The target is a reductase C-terminal domain-containing protein from a Gammaproteobacteria bacterium.

Target sequence: MPWFWSDQFDLKLVIVGVSHGYDTVILRGAPASRSFSACYLRGGELIAIDTVNAPKDQMAARKLIAAHVRPSPDKLADPAIPLKDTF

Starting nanobody (VHH), numbered sequentially rather than by an antibody scheme: QVQLVESGGGLVQAGDSLRLSCAASGRTDSNAAMGWFRQALGKEREFVAVILAGIGRTYYTDSVKGRFTISRDNAKNTVYLQMNSLKPEDTAVYYCARPRNPRIIPFGQEDSYAYWGQGTQVTVSS

Computed backbone of the complex, before any changes:
């Protein structure tokens, strides 16, 4: 089955921040699953997060983006580490 | 171990299309993120496109957006780069690559890619 980005039923996509100018994308969670986040970095700063059925990441995202945090890429890629503990 | 083998390169005229393939072999999940890079003579290797693991979200460098499409056939462990409206400046050796950590996808930092194919030459004449 070909796959493309879409707003299908049962996928709760919430976009936080503006990803313009990103140079790195970091995936949290299993991308094949129905629950994951895509984190966008520019020069090490977290500038945006796309969340798919990821309410903990969604709830944390606005504060962290507004704070211009610089998370560790390895910690950010580990979904067992809460976003607030990645920087 | 993962081996990556590119194919589909060749000599074409400006405006033509080519489809590159990157076949992965060895014990690997077909879901891994995979990228394409290219290196023109005398230049640094540059990012072209990547398809992420799982849902297959794609990203492109600006110079190829709208002309190139990356896609995946998980059943064949193969990633494709469909290149339309080719220009002489697209002339390069094209490499497929797999990130060291499949969840960290740095678009311009080839040092974060651990597995590379041997490359396939694409030459676009005017």
């Amino acid at each position: 089955m070909p796959w493309f980005w879409s707003d299908q039923f049962d996928l709760k996509l919430v976009i936080v921040g503006v990803s313009h100018g990103y140079d790195t994308v970091i995936l949290r969670g299993a991308p094949a699953s129905r629950s994951f986040s895509a984190c966008y970095l520019r020069g090490g700063e977290l500038i945006a997060i796309d969340t798919v059925n990821a309410p903990k990441d969604q709830m944390a995202a606005r504060k962290l983006i507004a704070a211009h945090v610089r998370p560790s890429p390895d910690k950010l890629a580990d979904p067992a580490i809460p976003l607030k503990d990645t920087f | 171990q993962v081996q990556l083998v590119e194919s589909g390169g060749g000599l074409v005229q400006a405006g033509d299309s080519l489809r590159l393939s990157c076949a992965a072999s060895g014990r690997t999940d077909s879901n891994a993120a995979m990228g394409w890079f290219r290196q023109a003579l005398g230049k640094e290797r540059e990012f072209v496109a990547v398809i992420l693991a799982g849902i297959g979200r794609t990203y492109y460098t600006d110079s190829v957006k709208g002309r190139f499409t990356i896609s995946r056939d998980n059943a064949k462990n193969t990633v494709y780069l469909q290149m339309n409206s080719l220009k002489p400046e697209d002339t390069a050796v094209y490499y497929c690559a797999r990130p060291r950590n499949p969840r960290i996808i740095p678009f311009g930092q080839e040092d974060s890619y651990a597995y590379w194919g041997q490359g396939t030459q694409v030459t676009v004449s005017s």

Nothing here has been tested at the bench: the structures and all effects on binding are computed predictions.

Trial 1 makes the mutation L52Y in the binder's CDR2. The starting design cannot be placed reliably on the target, so Leu52 has no assignable contacts. The variant ranks worse, and the starting design remains the current lead. Its placement is just as uncertain with the larger, aromatic Tyr52, which leaves no structural explanation for the result.

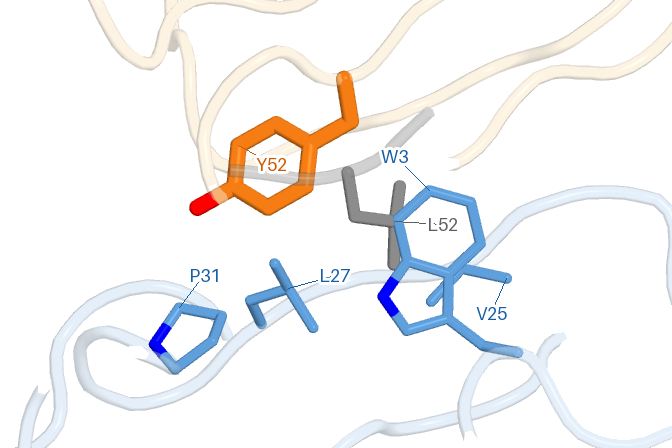
L52Y near target Trp3, Val25, Leu27 and Pro31, with the old side chain in gray, the new one in orange and target residues in blue. Throughout, dashed lines are the polar contacts of just the one model drawn; the text goes by what most predictions agree on, which may be fewer bonds.

Trial 2 tries Y59N, also in CDR2, where Tyr59 likewise has no dependable contacts. The mutation is expected to help and is carried forward. The binder now has a defined placement, with Asn59 just reaching Tyr22 in a target loop. A small amide may fit there more easily than an aromatic ring, though so faint a contact explains little.

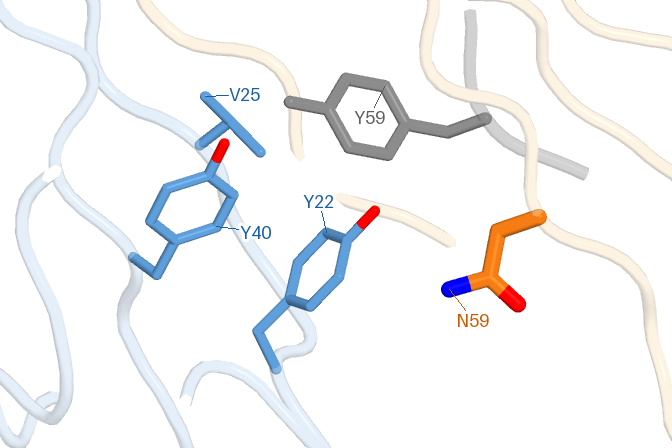
Y59N, shown with target Tyr22, Val25 and Tyr40.

Trial 3 introduces G54Q at a CDR2 glycine that only grazes target Pro31. Predicted affinity rises, and the mutation joins the current lead. Gln54 rests against Pro31, while in CDR3 the binder's Ile104 gains contact with target Ala77. The glutamine's methylene groups probably cover part of the proline ring that glycine, having no side chain, leaves exposed.

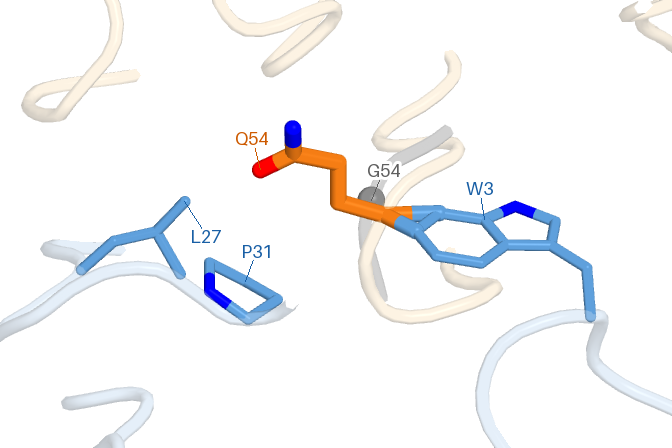
G54Q, with target Trp3, Leu27 and Pro31.

Trial 4 combines L52I in CDR2 with R103Y in CDR3. Leu52 lies against target Val25. Arg103 forms a backbone-to-backbone hydrogen bond with target Leu27, leans on Leu27 and Ala30, and hydrogen-bonds to the backbone of Gly29. The pair comes out ahead in the prediction, and both mutations are kept.

Ile52 still meets Val25. Tyr103 preserves the backbone bond and packing with Leu27, loses Ala30, and lies against Gly29 instead of hydrogen-bonding to it. The ring may suit the exposed backbone of that glycine, or the β-branched isoleucine may fit Val25 better, but neither mutation can be credited alone.

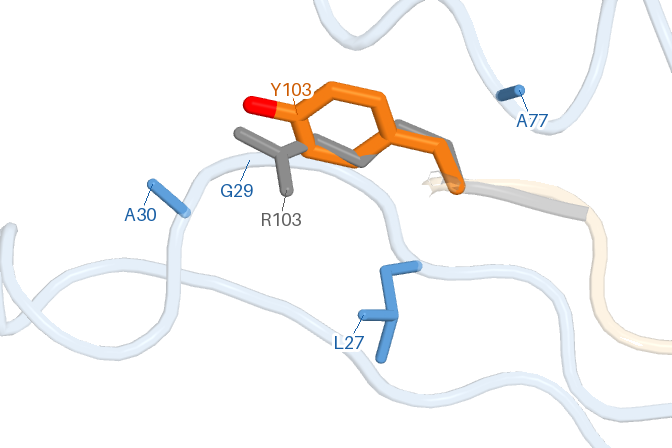
R103Y, with target Leu27, Gly29, Ala30 and Ala77.

Trial 5 makes F107P in CDR3. Phe107 sits against target Tyr22 and Asp23 and shares a main-chain hydrogen bond with Asp23. Predicted affinity falls sharply, so Phe107 stays. Pro107 only skims Asp23 and Thr24, and the hydrogen bond is gone. Proline removes the aromatic surface, lacks a backbone NH and restricts the chain's shape, any of which could unsettle CDR3 along this target strand.

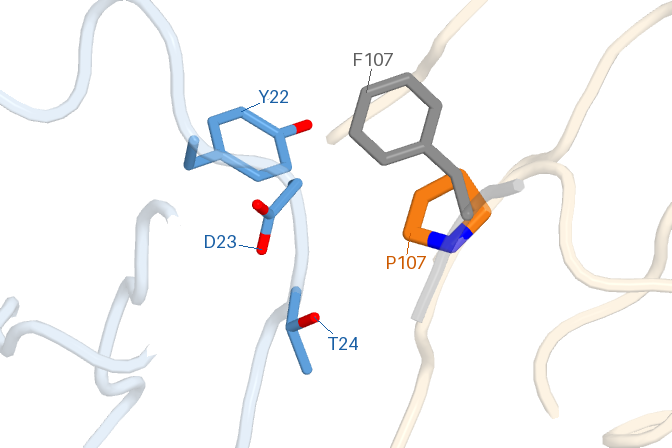
F107P beside target Tyr22, Asp23 and Thr24.

Trial 6 tests P102Q at a CDR3 proline in marginal contact with target Leu27. The variant ranks about the same and is not adopted. Gln102 makes equally slight contact, which suggests that this side chain is too peripheral to matter much.

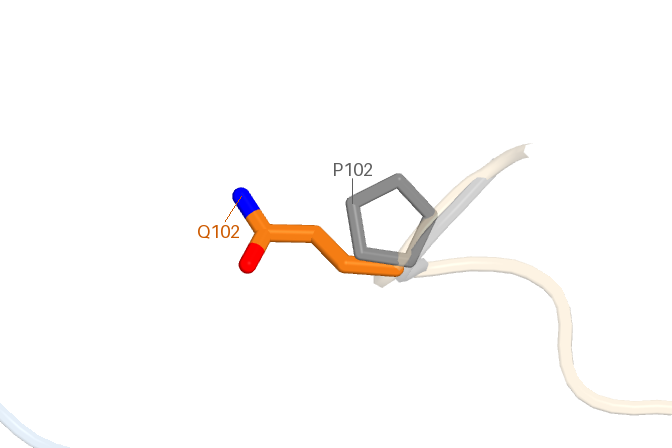
P102Q, with no target residue near enough to draw.

Trial 7 pairs I105S with F107Y. Ile105 hydrogen-bonds backbone to backbone with target Val25 and contacts Leu27, while Phe107 has its contacts with Tyr22 and Asp23. The variant ranks far worse, and both mutations are dropped.

Both backbone bonds survive, and Tyr107 keeps the partners of the phenylalanine. Ser105, however, contacts Val25 in place of Leu27, and binder Pro106 loses target Thr24. A small polar residue beside two hydrophobic ones is a plausible cause, although the added hydroxyl at 107 cannot be ruled out.

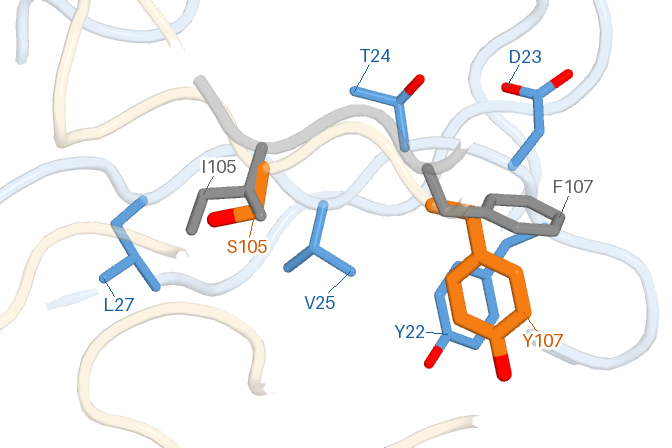
I105S and F107Y, with target Tyr22, Asp23, Thr24, Val25 and Leu27.

Trial 8 makes I104M. Ile104 nestles between Ile26 on the target strand and the helical residues Pro73 and Ala77. The mutation is expected to hurt a great deal and is discarded. Met104 retains all three partners and adds Asp74, and binder Asn59 settles against target Tyr22, so lost contacts do not explain the result. Flexible methionine may fit this nonpolar patch less snugly than compact isoleucine, or cost more to hold still.

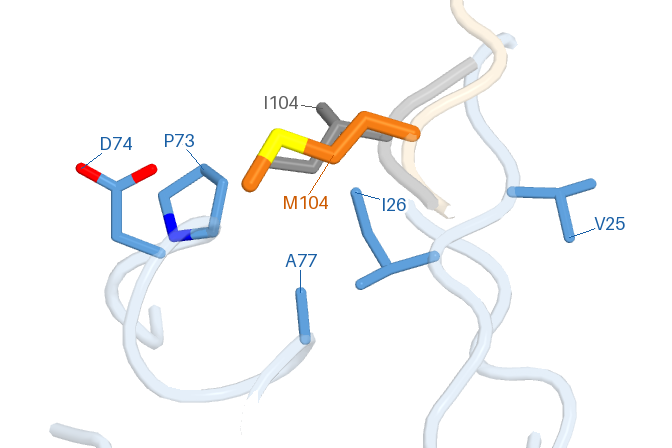
I104M amid target Val25, Ile26, Pro73, Asp74 and Ala77.

Trial 9 tries I104L, replacing the same isoleucine that bridges target Ile26, Pro73 and Ala77. It comes out far behind the current lead in the prediction, and Ile104 is retained. Leu104 holds on to Pro73 alone. Leucine matches isoleucine in size and is similarly hydrophobic, so shape is the likely issue. Neither leucine nor methionine branches at the β-carbon, a feature that may both fill this site and favor an extended backbone.

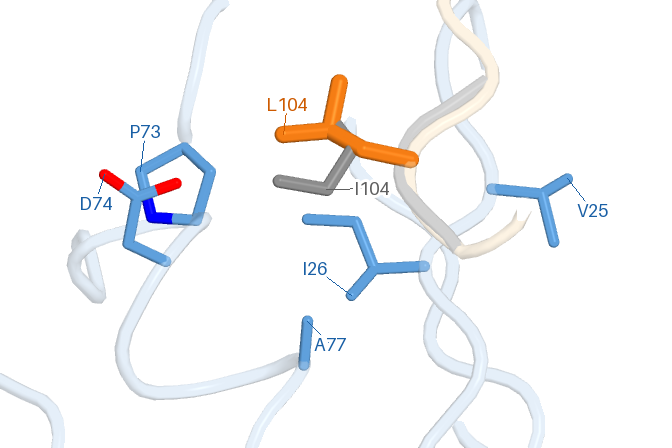
I104L amid target Val25, Ile26, Pro73, Asp74 and Ala77.

Trial 10 combines N31R in CDR1 with F107P. Binder Asn31 lightly brushes target Ala30 and Pro31, and Phe107 covers Tyr22 and Asp23 while bonding to the latter's backbone. Predicted affinity falls steeply, and neither mutation is kept.

Arg31 just reaches target Pro31. Pro107 contacts Tyr22 but loses Asp23, and binder Ile55 comes away from target Leu27. Since F107P alone carries a large predicted penalty, it probably accounts for this one, and the arginine offers no evident rescue.

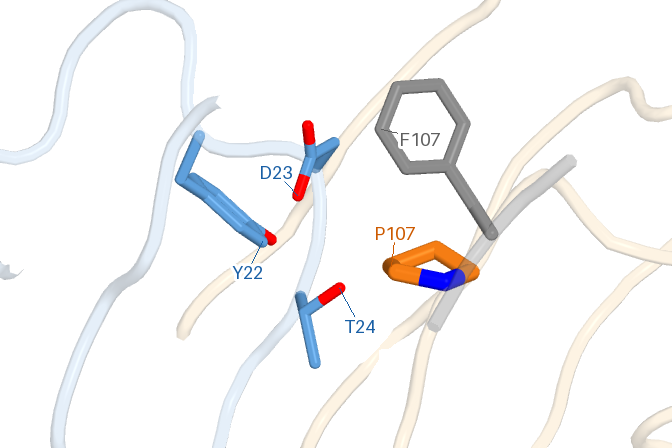
F107P, with target Tyr22, Asp23 and Thr24.

Trial 11 makes T58P in CDR2, where Thr58 has only a glancing contact with target Tyr22. The variant ranks worse and is set aside. Pro58 keeps that light contact and binder Arg57 gains a backbone hydrogen bond to Tyr22, but Ile55 loses target Leu27 and Pro106 loses target Thr24. The rigid proline may reshape CDR2 at the expense of packing elsewhere.

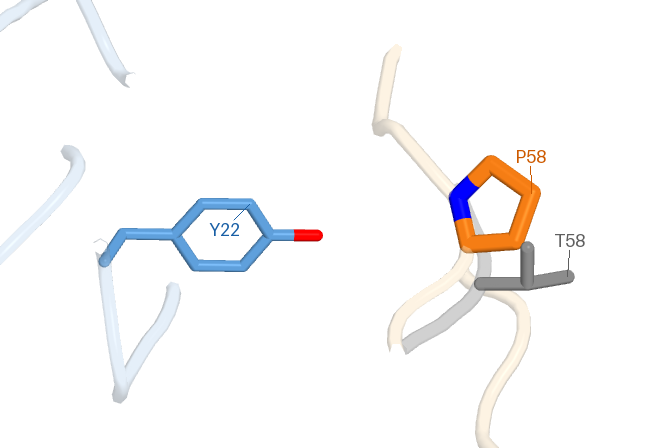
T58P next to target Tyr22.

Trial 12 tests I105M at the isoleucine that pairs with the backbone of target Val25 and leans on Leu27. The variant comes out far behind in the prediction, so Ile105 stays. Met105 keeps the hydrogen bond and contacts both Val25 and Leu27, leaving no obvious defect. Like serine, however, methionine lacks β-branching, which hints that isoleucine helps hold this segment in a strand-like shape.

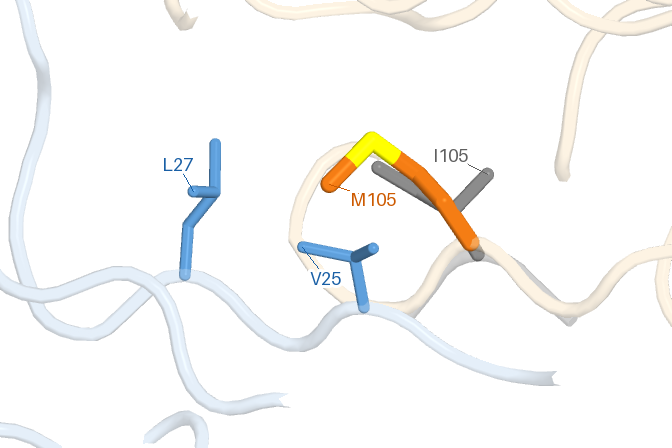
I105M, with target Val25 and Leu27.

Trial 13 pairs G56M in CDR2 with Y103V. Gly56 has no consistent target partner, while Tyr103 bonds to the backbone of target Leu27 and lies against Leu27 and Gly29. Predicted affinity is about unchanged, and the current lead stands.

Met56 finds no partner either. Val103 keeps both interactions with Leu27 but gives up Gly29, while binder Ile105 loses Leu27 and Pro106 loses Thr24. Unless the two mutations offset each other, the ring at 103 appears dispensable as long as the backbone pairing holds.

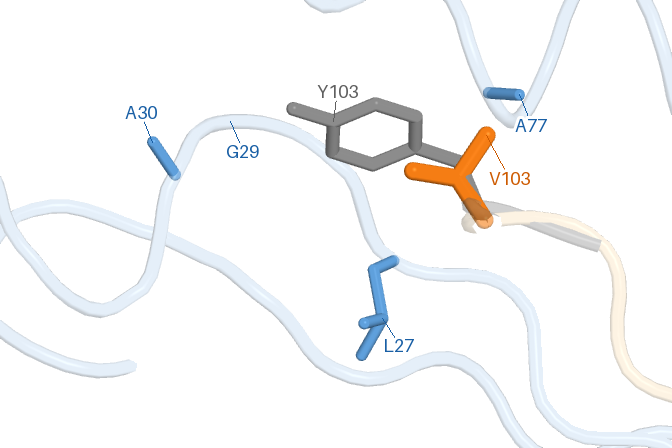
Y103V, with target Leu27, Gly29, Ala30 and Ala77.

Trial 14 makes P106R at the CDR3 proline that rests on target Thr24. The mutation is expected to help and enters the current lead. Arg106 also rests on Thr24 and forms no new salt bridge, so the contacts do not account for the gain. Removing proline may let the backbone follow the target strand more easily, or positive charge may be welcome near target Asp23.

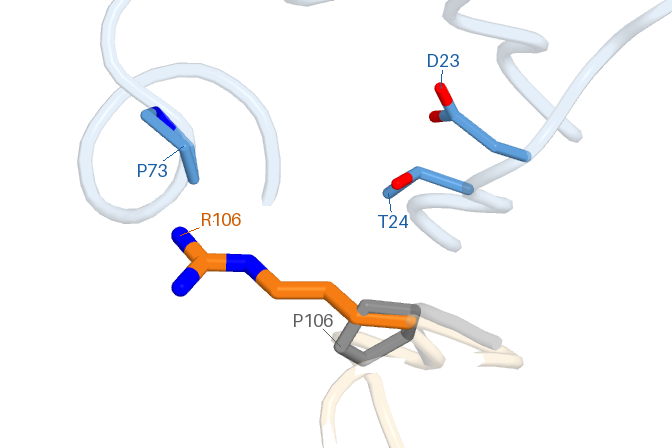
P106R, with target Asp23, Thr24 and Pro73.

Trial 15 combines A32Y in CDR1 with G108R in CDR3. Neither Ala32 nor Gly108 has a lasting contact with the target. The variant ranks better, and both mutations are carried forward.

Tyr32 still has no steady partner, and Arg108 only brushes target Asp23, but the surrounding interface shifts. Binder Thr58 gains a backbone hydrogen bond to target Tyr22, and Phe107 gains contact with Thr24 while losing its backbone bond to Asp23. Ile105 parts from Leu27, and Arg106 from Thr24. The benefit may reflect this reseating or attraction to the acidic Asp23, and it cannot be assigned to either mutation.

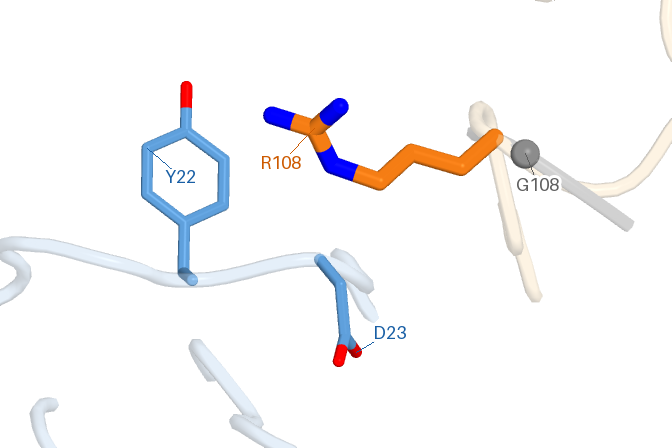
G108R beside target Tyr22 and Asp23.

Trial 16 tries R108K at the arginine that just reaches target Asp23. The variant comes out roughly level in the prediction, and Arg108 remains. Lys108 has the same charge and the same faint contact, so the particular geometry of arginine's guanidinium group seems unimportant here.

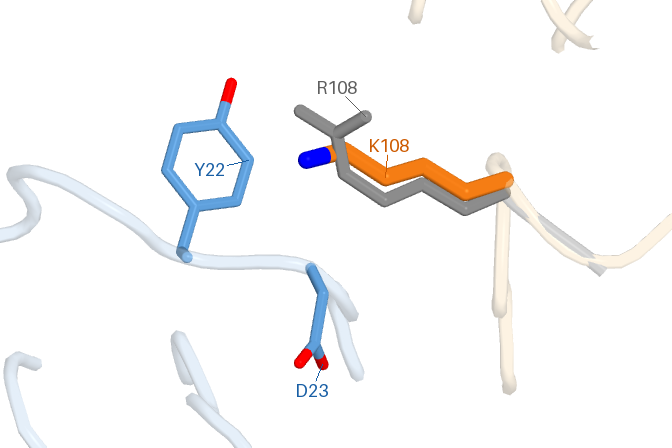
R108K beside target Tyr22 and Asp23.

The best design overall is the one from trial 15, carrying A32Y, L52I, G54Q, Y59N, R103Y, P106R and G108R. It ranks far better than the starting nanobody, and its interface is predicted with confidence.

Final sequence: QVQLVESGGGLVQAGDSLRLSCAASGRTDSNYAMGWFRQALGKEREFVAVIIAQIGRTNYTDSVKGRFTISRDNAKNTVYLQMNSLKPEDTAVYYCARPRNPYIIRFRQEDSYAYWGQGTQVTVSS

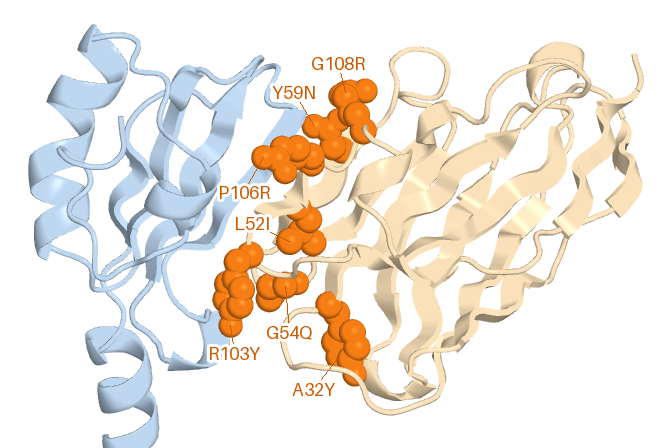
The final complex, with the target in pale blue, the binder in pale orange and side chains that differ from the start as orange spheres.

The predictions favor a binder whose CDR3 runs along the target strand from Asp23 to Leu27, with the backbones of binder residues 103 and 105 hydrogen-bonded to Leu27 and Val25. Isoleucine is preferred at 104, where it meets target Ile26, Pro73 and Ala77, and at 105, where it probably supports the extended shape. Phe107 supplies an aromatic surface against target Tyr22, Asp23 and Thr24, while its backbone bond to Asp23 appears expendable. Position 103 seems to accept tyrosine or valine. Arginine is favored over proline at 106, and arginine and lysine serve about equally at 108.

CDR2 carries the rest of the modelled interface. Hydrophobic Ile52 covers target Val25, and Ile55 covers Leu27, Phe36 and Ala38. Glutamine is favored over glycine at 54, against target Pro31, and asparagine over tyrosine at 59, against Tyr22. Binder Arg57 hydrogen-bonds to target Ser19 and Tyr40 and forms a salt bridge with Asp50, which suggests a need for a long basic side chain, although no trial varies it or Ile55.

The predictions argue against proline at 58 or 107, methionine at 104 or 105, leucine at 104, and, less certainly, serine at 105 and tyrosine at 52. At 104 and 105 especially, they favor keeping the side chain's shape, even over a replacement that reaches more of the target.